# An antibody Fv against a Clostridium DUF1284 domain-containing protein

A histidine stands out from a helix of the target, a DUF1284 domain-containing protein from Clostridium, offering a ring that can both pack and hydrogen-bond. Around it lie aromatic side chains, a glutamate, a short strand and a loop. All structures and binding effects here are model predictions, and experiments could show otherwise.

Target sequence: MIKLRPHHLLCLQGYEGKGYDEFFTKNMDKIYDALNNDFSILFQLQTHNDSICECCPNKIDEFNCNSNEKIIAMDNKVLSKFNLKPNGVYNFHHTIEFINSKITYDIFENICGSCEWYDLGICKEKIFKK

Starting Fv: VH: QVQLQESGPGLVAPSQSLSITCTVSGFPDTAPELNWVRQPPGKGLEWLGMISLSDRKGYNSALKSRLSISKDNSKSQVFLKMNSLHTDDTARYYCARRDITNKEYWGQGTTLTVSS VL: DIVLTQSPASLSASVGETVTITCRASGNINKKLAWYQQKQGKSPQLLVYYSSLLADGVPSRFSGSGSGTQYSLKINSLQPDDFGSYYCQHSYGNLTTFGGGTKLEIK

Modelled complex:
């Protein structure tokens, strides 16, 4: 079962095949394709390094990454804003549709405003464009 | 609190069309997916189709040519339409949804009889 | 399209017994299988999803297992309230299918 940390539910929506390096993007492409080819796919919500983090150059160990405090803060905001539970098992597409039905520009900025890619606008465009 | 209620014509002649309405209350905007299921008398469950919050649709491949699912978000209603009815379409028709926490909610169902 | 074949079609058992119901898929469904209970005159209720995960509020005497094409629902220490029909269900993409059902009669 794919494991996803909370803020990745937003970041996946902005993924366009680009990332830190080729090792990261190959893993991300695999996860993205698995999620998008099956509308019934489940994932387990995880508050530490997940399936995406496995190939991330910022990963230190199972529980830590570079900028760990910032990443944990982003996760906690997603959990609280959308009333999601750590370690819960969810349908991926239902969760995305639920998040997108509740998310506003203010909520998005509160969660993602400190992200190093925030100023690119790609995630914002994808989440709020139909 | 959370309720789904099916309503329909009860009795319809063969070759006519069916429209059944599912009215959703308690969480009208948080239902990512709504499913239609029927059960002929004394028989098992048969999935008919689904509609998602984003208007993604799926239909039972054997019935696809006769089925249409639509919704009216302003009234919190989902509609099942079926054309060219047969007596074999006699069944109890349910609407059901699963929320993101994997809780499922089913209506009580409404009976359709297709008879001359 | 995946076809689900349940067995047995009907089953009689006494209160306190343990029973197992099986569901065979026509191809690998990768644990994407749910179990439903339907009591006579009532709407179906979800018991198990993803082969082995219990739905909220379902007693731990119910358990699901299986992978690939072979799946089972086990009911330990049958209670009178367990009487009814049981269905397996598979979903992939936008499509869903049910098994033919198993009727459980309590003696």
């Amino acid at each position: 079962m794919i494991k996803l940390r909370p803020h990745h539910l937003l970041c996946l929506q902005g993924y366009e095949g680009k990332g830190y390096d080729e090792f990261f993007t190959k893993n991300m492409d695999k996860i993205y394709d698995a999620l998008n080819n099956d509308f019934s796919i489940l994932f387990q919500l995880q508050t530490h390094n997940d399936s995406i983090c496995e190939c991330c150059p910022n990963k230190i160990d199972e529980f830590n990454c570079n900028s760990n405090e910032k990443i944990i803060a982003m996760d906690n905001k997603v959990l609280s804003k959308f009333n999601l539970k750590p370690n819960g098992v969810y349908n991926f597409h239902h969760t995305i549709e639920f998040i997108n039905s509740k998310i506003t520009y203010d909520i998005f900025e509160n969660i993602c405003g400190s992200c190093e890619w925030y100023d690119l606008g790609i995630c914002k465009e994808k989440i709020f464009k139909k | 609190q959370v309720q789904l209620q099916e309503s329909g014509p009860g009795l319809v002649a063969p070759s006519q069309s069916l429209s059944i309405t599912c009215t959703v209350s308690g969480f009208p905007d948080t239902a990512p997916e709504l499913n239609w299921v029927r059960q002929p008398p004394g028989k098992g469950l048969e999935w008919l189709g689904m509609i998602s919050l984003s208007d993604r649709k799926g239909y039972n491949s054997a019935l696809k040519s006769r089925l249409s699912i639509s919704k009216d978000n302003s009234k919190s209603q989902v509609f099942l339409k079926m054309n060219s009815l047969h007596t074999d379409d006699t069944a109890r028709y349910y609407c059901a949804r699963r929320d993101i926490t994997n809780k499922e909610y089913w209506g009580q169902g409404t009976t359709l009889t297709v008879s001359s | 399209d995946i076809v689900l074949t349940q067995s047995p079609a009907s089953l009689s058992a006494s209160v306190g017994e343990t029973v197992t119901i099986t569901c065979r898929a026509s191809g690998n469904i990768n644990k994407k299988l749910a179990w439903y209970q339907q009591k006579q005159g009532k709407s179906p209720q979800l018991l198990v999803y993803y082969s082995s995960l219990l739905a909220d509020g379902v007693p731990s005497r119910f358990s699901g297992s299986g992978s690939g094409t072979q799946y089972s629902l086990k009911i330990n220490s049958l209670q009178p309230d367990d009487f009814g029909s049981y269905y397996c269900q598979h979903s992939y993409g936008n499509l869903t299918t049910f098994g033919g059902g198993t009727k459980l009669e309590i003696k």

Numbering runs sequentially along each chain and follows no antibody scheme. Binder residues are marked heavy or light, and the rest belong to the target.

## CDR-H3 between helix and strand

The first design mutates heavy isoleucine 100 to methionine. Benchmarked against the starting Fv, it ranks far higher for predicted binding. Isoleucine rests against target Tyr90, His94 and Phe98. Methionine keeps these partners, reaches Thr95 and forms a backbone-to-backbone hydrogen bond with Asn91. Its flexible, unbranched chain may let the loop settle more closely among the rings.

Elsewhere, heavy Thr101 meets Tyr90, and light Tyr50 and light Gly93 hydrogen-bond to the backbones of Met1 and Phe39, respectively. Heavy Glu33 loses its packing against His94. Heavy Met100 is carried forward.

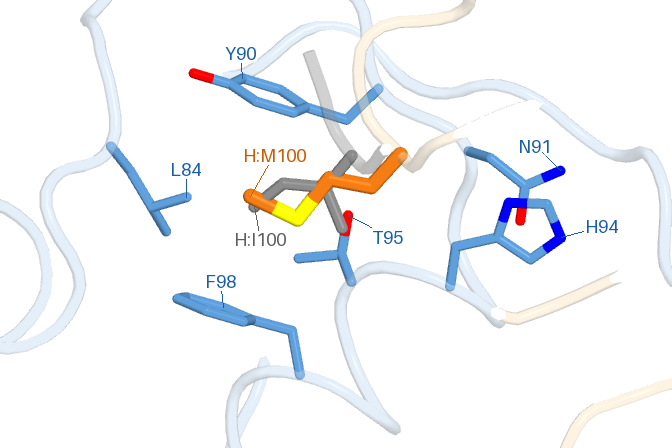
Heavy isoleucine 100 to methionine, with the old side chain gray, the new one orange, and target residues including Tyr90, Asn91, His94, Thr95 and Phe98 blue. The close-ups each come from a single predicted structure, whose polar contacts are dashed; the text counts only contacts that most of the models share.

Heavy methionine 100 to tryptophan probably makes a much worse binder, by prediction. Methionine fits between strand and helix, whereas the tryptophan design cannot be placed reliably on the target. The rigid indole may be too bulky for a space that accepts isoleucine and methionine. Methionine stays.

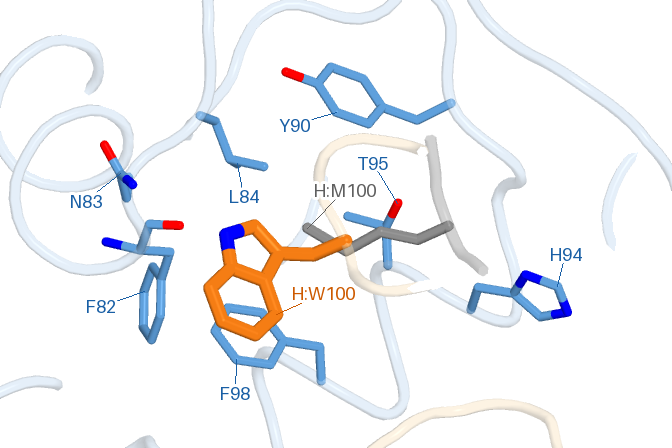
Heavy methionine 100 to tryptophan, with target residues including Tyr90, His94, Thr95 and Phe98.

As a variant of the best design so far, heavy asparagine 102 to serine is a much weaker predicted binder. Asparagine hydrogen-bonds to the backbone of target Val89, in the strand. Serine may be too short to reach it, although the model gives no dependable pose in which to check.

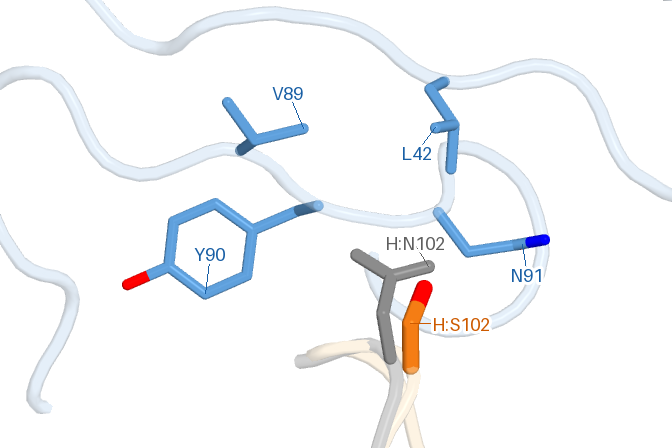
Heavy asparagine 102 to serine, with target Leu42, Val89, Tyr90 and Asn91.

The design with heavy aspartate 99 mutated to tyrosine is expected to bind more weakly than the best so far. Either residue only grazes target His94, and heavy Glu33 regains its packing on that histidine. These contacts do not explain the loss. Aspartate remains.

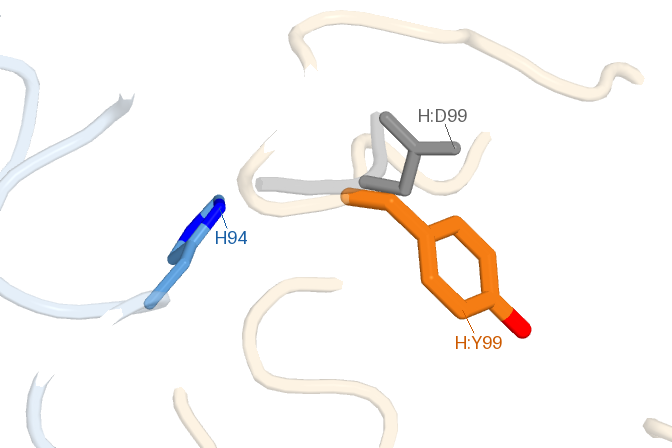
Heavy aspartate 99 to tyrosine, with target His94.

## The second CDR loops and the strand edge

Heavy leucine 53 to tryptophan, in CDR-H2, ranks about level with the best design so far for computed binding. Both side chains lie against target Glu97, and the larger ring finds no new partner. The mutation is not kept.

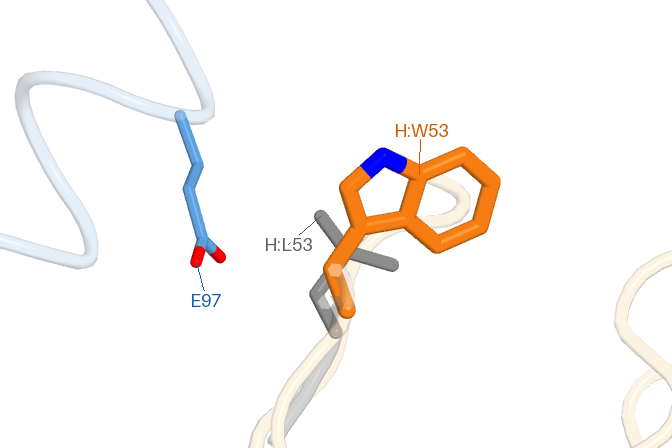
Heavy leucine 53 to tryptophan, with target Glu97.

Light leucine 53 to isoleucine, in CDR-L2, is probably neutral for modelled binding. Each isomer touches target Val89, suggesting that this hydrophobic contact tolerates either branching pattern. Leucine is retained.

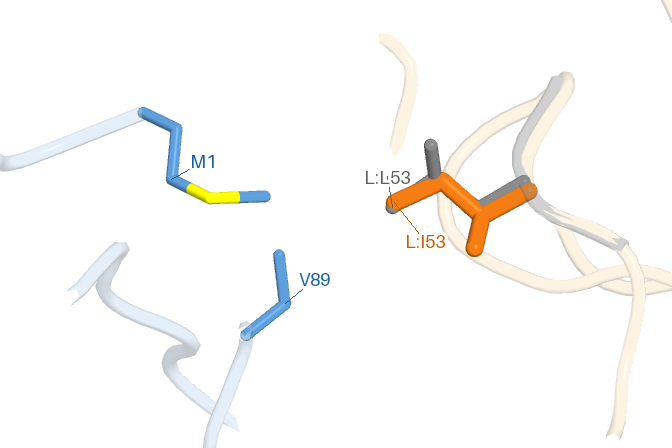
Light leucine 53 to isoleucine, with target Met1 and Val89.

Introduced into the best design so far, heavy leucine 53 to aspartate gives a weaker predicted binder. A nonpolar contact with target Glu97 gives way to a negative charge beside that glutamate. Repulsion is a likely cause, and the mutation is dropped.

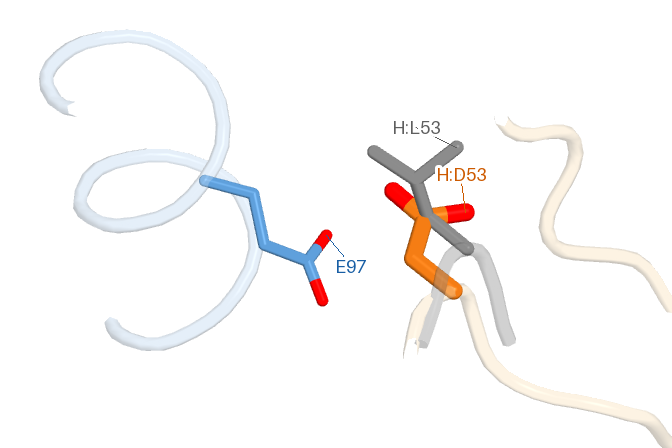
Heavy leucine 53 to aspartate, with target Glu97.

The design with heavy asparagine 102 mutated to phenylalanine is predicted to bind far more weakly than the best so far. Its placement on the target is uncertain, but a phenyl ring cannot supply asparagine's hydrogen bond to the Val89 backbone. Together with the serine result, this suggests that the position needs both polarity and suitable reach. Asparagine stays.

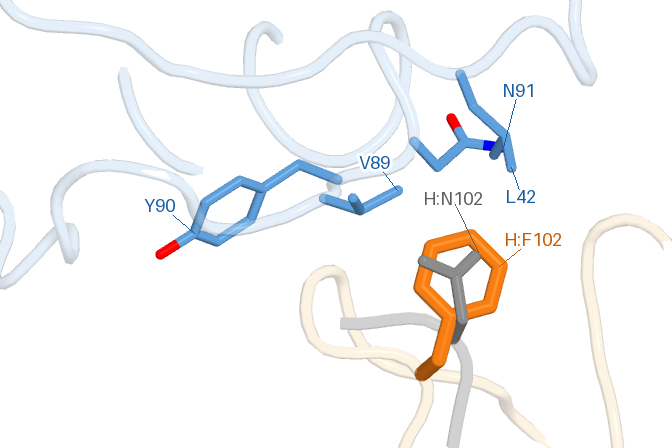
Heavy asparagine 102 to phenylalanine, with target Leu42, Val89, Tyr90 and Asn91.

## The target's Phe39 loop and neighbouring helix

Benchmarked against the best design so far, heavy arginine 56 to lysine ranks higher for predicted binding. This CDR-H2 arginine forms a salt bridge with Glu97 in the starting Fv, but by now it simply leans on Phe39, as lysine also does. Meanwhile, heavy Leu53 shifts from Glu97 to His93. The slimmer lysine may allow the loop to adjust, though its own contact does not explain the gain. Heavy Lys56 is carried forward.

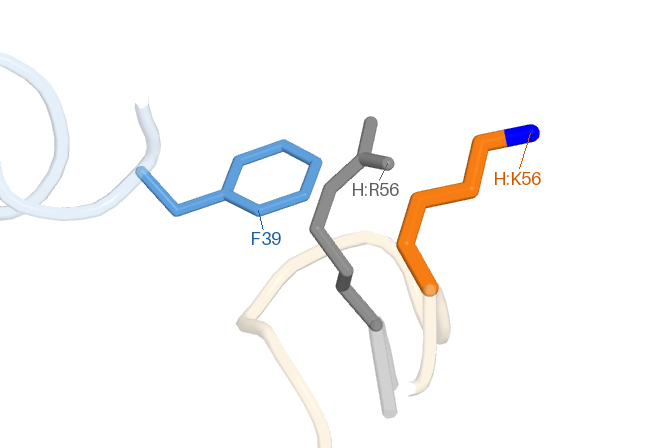
Heavy arginine 56 to lysine, with target Phe39.

Heavy leucine 53 to phenylalanine, together with light serine 91 to aspartate in CDR-L3, probably makes a better binder according to the model. Phenylalanine keeps leucine's contacts with target His93 and His94 and extends to Glu97, a flat ring plausibly suiting this helical surface. Aspartate hydrogen-bonds to Ser40, which serine only brushes.

The nearby contacts also rearrange. Light Asn94 gains hydrogen bonds to the backbones of Asn37 and Phe39, while Asp38 loses its packing with light Tyr92 and its bond to light Gly93. Light Tyr50 gives up its bond to Met1. Both mutations are carried forward, and neither can be credited alone.

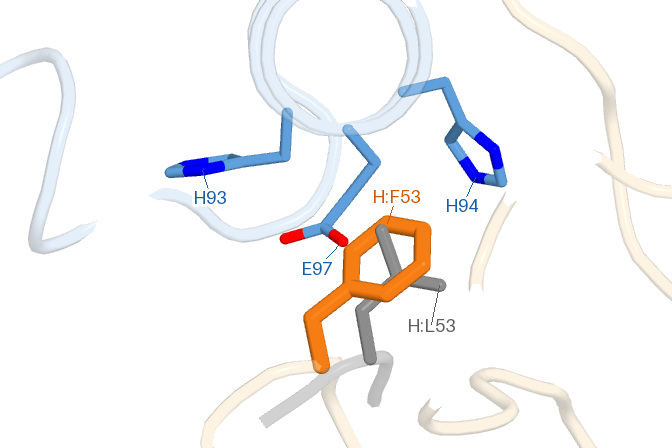
Heavy leucine 53 to phenylalanine, with target His93, His94 and Glu97.

As a variant of the best design so far, heavy proline 32 to alanine with light lysine 32 to glutamine is predicted to bind about equally well. In CDR-H1, proline has no consistent contact at this stage, and alanine only skims target His94 and Glu97. In CDR-L1, lysine's salt bridge to Asp38 and hydrogen bond to Ser40 give way to glutamine's hydrogen bond to Asp38.

Heavy Asp29 gains a salt bridge with target Lys102, and heavy Ala31 settles against His94 and Glu97. Packing is lost between heavy Pro28 and Phe98, heavy Ser52 and Phe39, and heavy Phe53 and His93. The gains and losses may cancel, and neither mutation is kept.

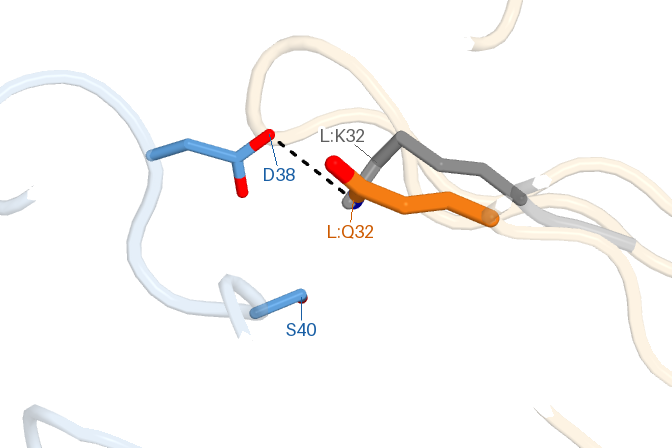
Light lysine 32 to glutamine, with target Asp38 and Ser40.

The design with heavy phenylalanine 53 mutated to arginine is a far weaker predicted binder than the best so far. Arginine lies along target Glu97 and forms a salt bridge with it, but loses the contacts with His93 and His94. The charge pair apparently cannot replace packing against the histidines, so phenylalanine remains.

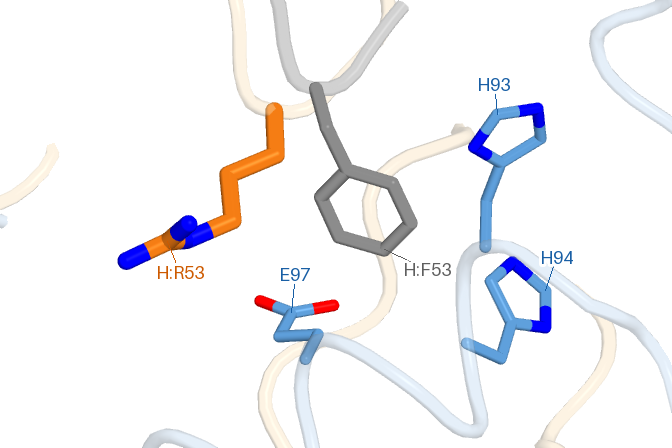
Heavy phenylalanine 53 to arginine, with target His93, His94 and Glu97.

Compared with the best design so far, heavy serine 52 to alanine ranks about the same for computed binding. Both small side chains sit against target Phe39, so the hydroxyl appears dispensable in this setting. Serine is retained.

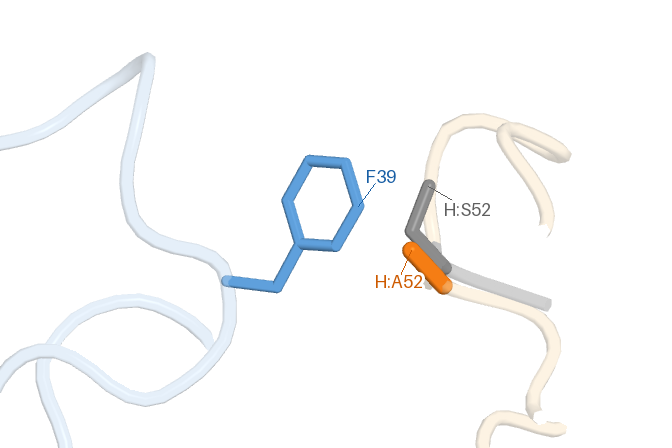
Heavy serine 52 to alanine, with target Phe39.

## Around the target's histidines and N-terminus

Heavy aspartate 99 to glutamate probably gives a much worse binder, the model suggests. Aspartate has only glancing contact with target Asn91 and His94, yet lengthening it by a methylene leaves no trustworthy pose. Since tyrosine also fares worse here, aspartate may help shape CDR-H3, a role its target contacts would not reveal. It stays in place.

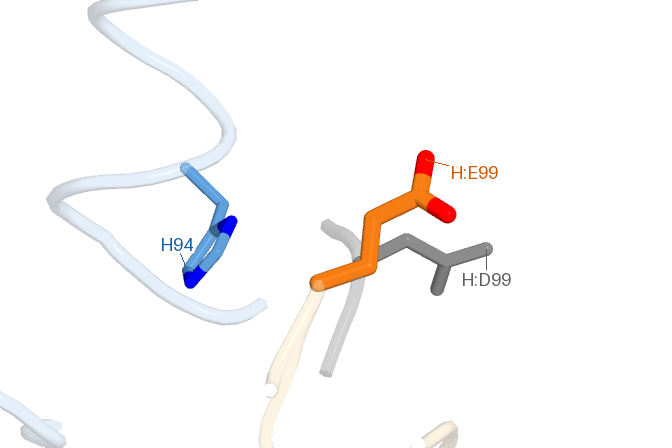
Heavy aspartate 99 to glutamate, laid onto the earlier design's pose, with target His94.

Applied to the best design so far, heavy phenylalanine 53 to asparagine with light tyrosine 50 to methionine yields a much weaker predicted binder. Asparagine trades packing across target His93, His94 and Glu97 for a hydrogen bond to the His93 backbone. In CDR-L2, methionine keeps tyrosine's contact with Leu42 but loses Met1. Heavy Glu33 also loses its hydrogen bond to His94. Reduced aromatic packing is a plausible cause, though the two effects cannot be separated. Neither mutation is kept.

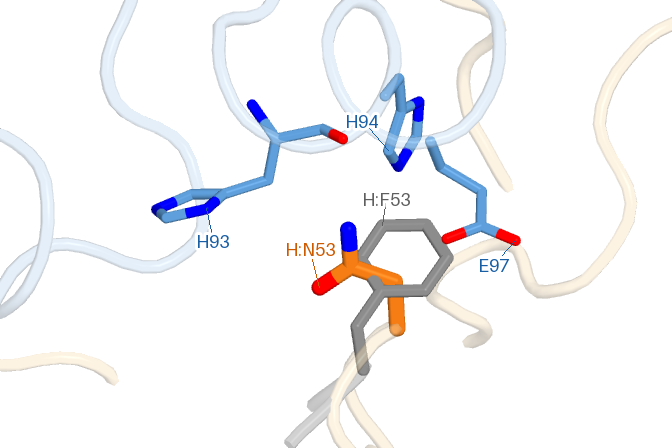
Heavy phenylalanine 53 to asparagine, with target His93, His94 and Glu97.

## The whole interface

The best design overall combines heavy Phe53, heavy Lys56, heavy Met100 and light Asp91, and ranks far above the starting Fv for predicted binding. Its interface is modelled with confidence.

Final Fv: VH: QVQLQESGPGLVAPSQSLSITCTVSGFPDTAPELNWVRQPPGKGLEWLGMISFSDKKGYNSALKSRLSISKDNSKSQVFLKMNSLHTDDTARYYCARRDMTNKEYWGQGTTLTVSS VL: DIVLTQSPASLSASVGETVTITCRASGNINKKLAWYQQKQGKSPQLLVYYSSLLADGVPSRFSGSGSGTQYSLKINSLQPDDFGSYYCQHDYGNLTTFGGGTKLEIK

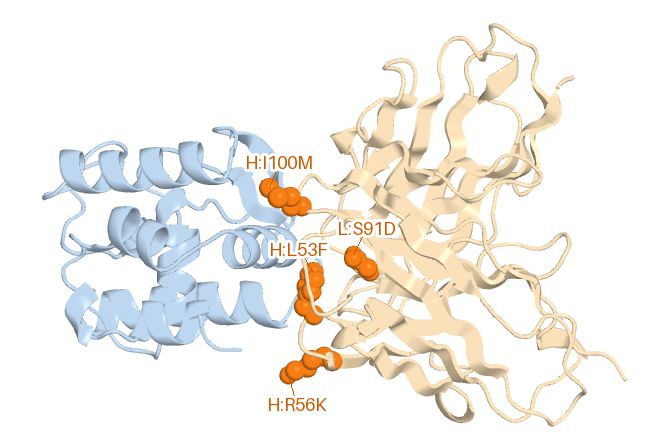
The final complex, with the target pale blue, the binder pale orange and side chains that differ from the start as orange spheres.

The predictions favor an interface built around CDR-H3. Heavy position 100 suits a flexible hydrophobic chain, methionine among those tried, lying against target Tyr90, His94, Thr95 and Phe98. Heavy 102 favors asparagine for its bond to the Val89 backbone, and heavy 99 favors aspartate despite little direct contact. His94 also receives hydrogen bonds from heavy Glu33, heavy Arg97 and the backbone of heavy Arg98.

On the helix, the predictions favor a hydrophobic residue at heavy 53 that covers the histidines. Phenylalanine does best, in combination with light Asp91 bonding to Ser40. Beside Phe39, lysine is preferred to arginine at heavy 56, while heavy 52 accepts serine or alanine. Against Val89, light 53 accepts leucine or isoleucine.

The predictions argue against tryptophan at heavy 100, serine or phenylalanine at heavy 102, and larger residues at heavy 99. They also disfavor removing the rings at heavy 53 and light 50 together, and placing either charge at heavy 53, even one that pairs with Glu97.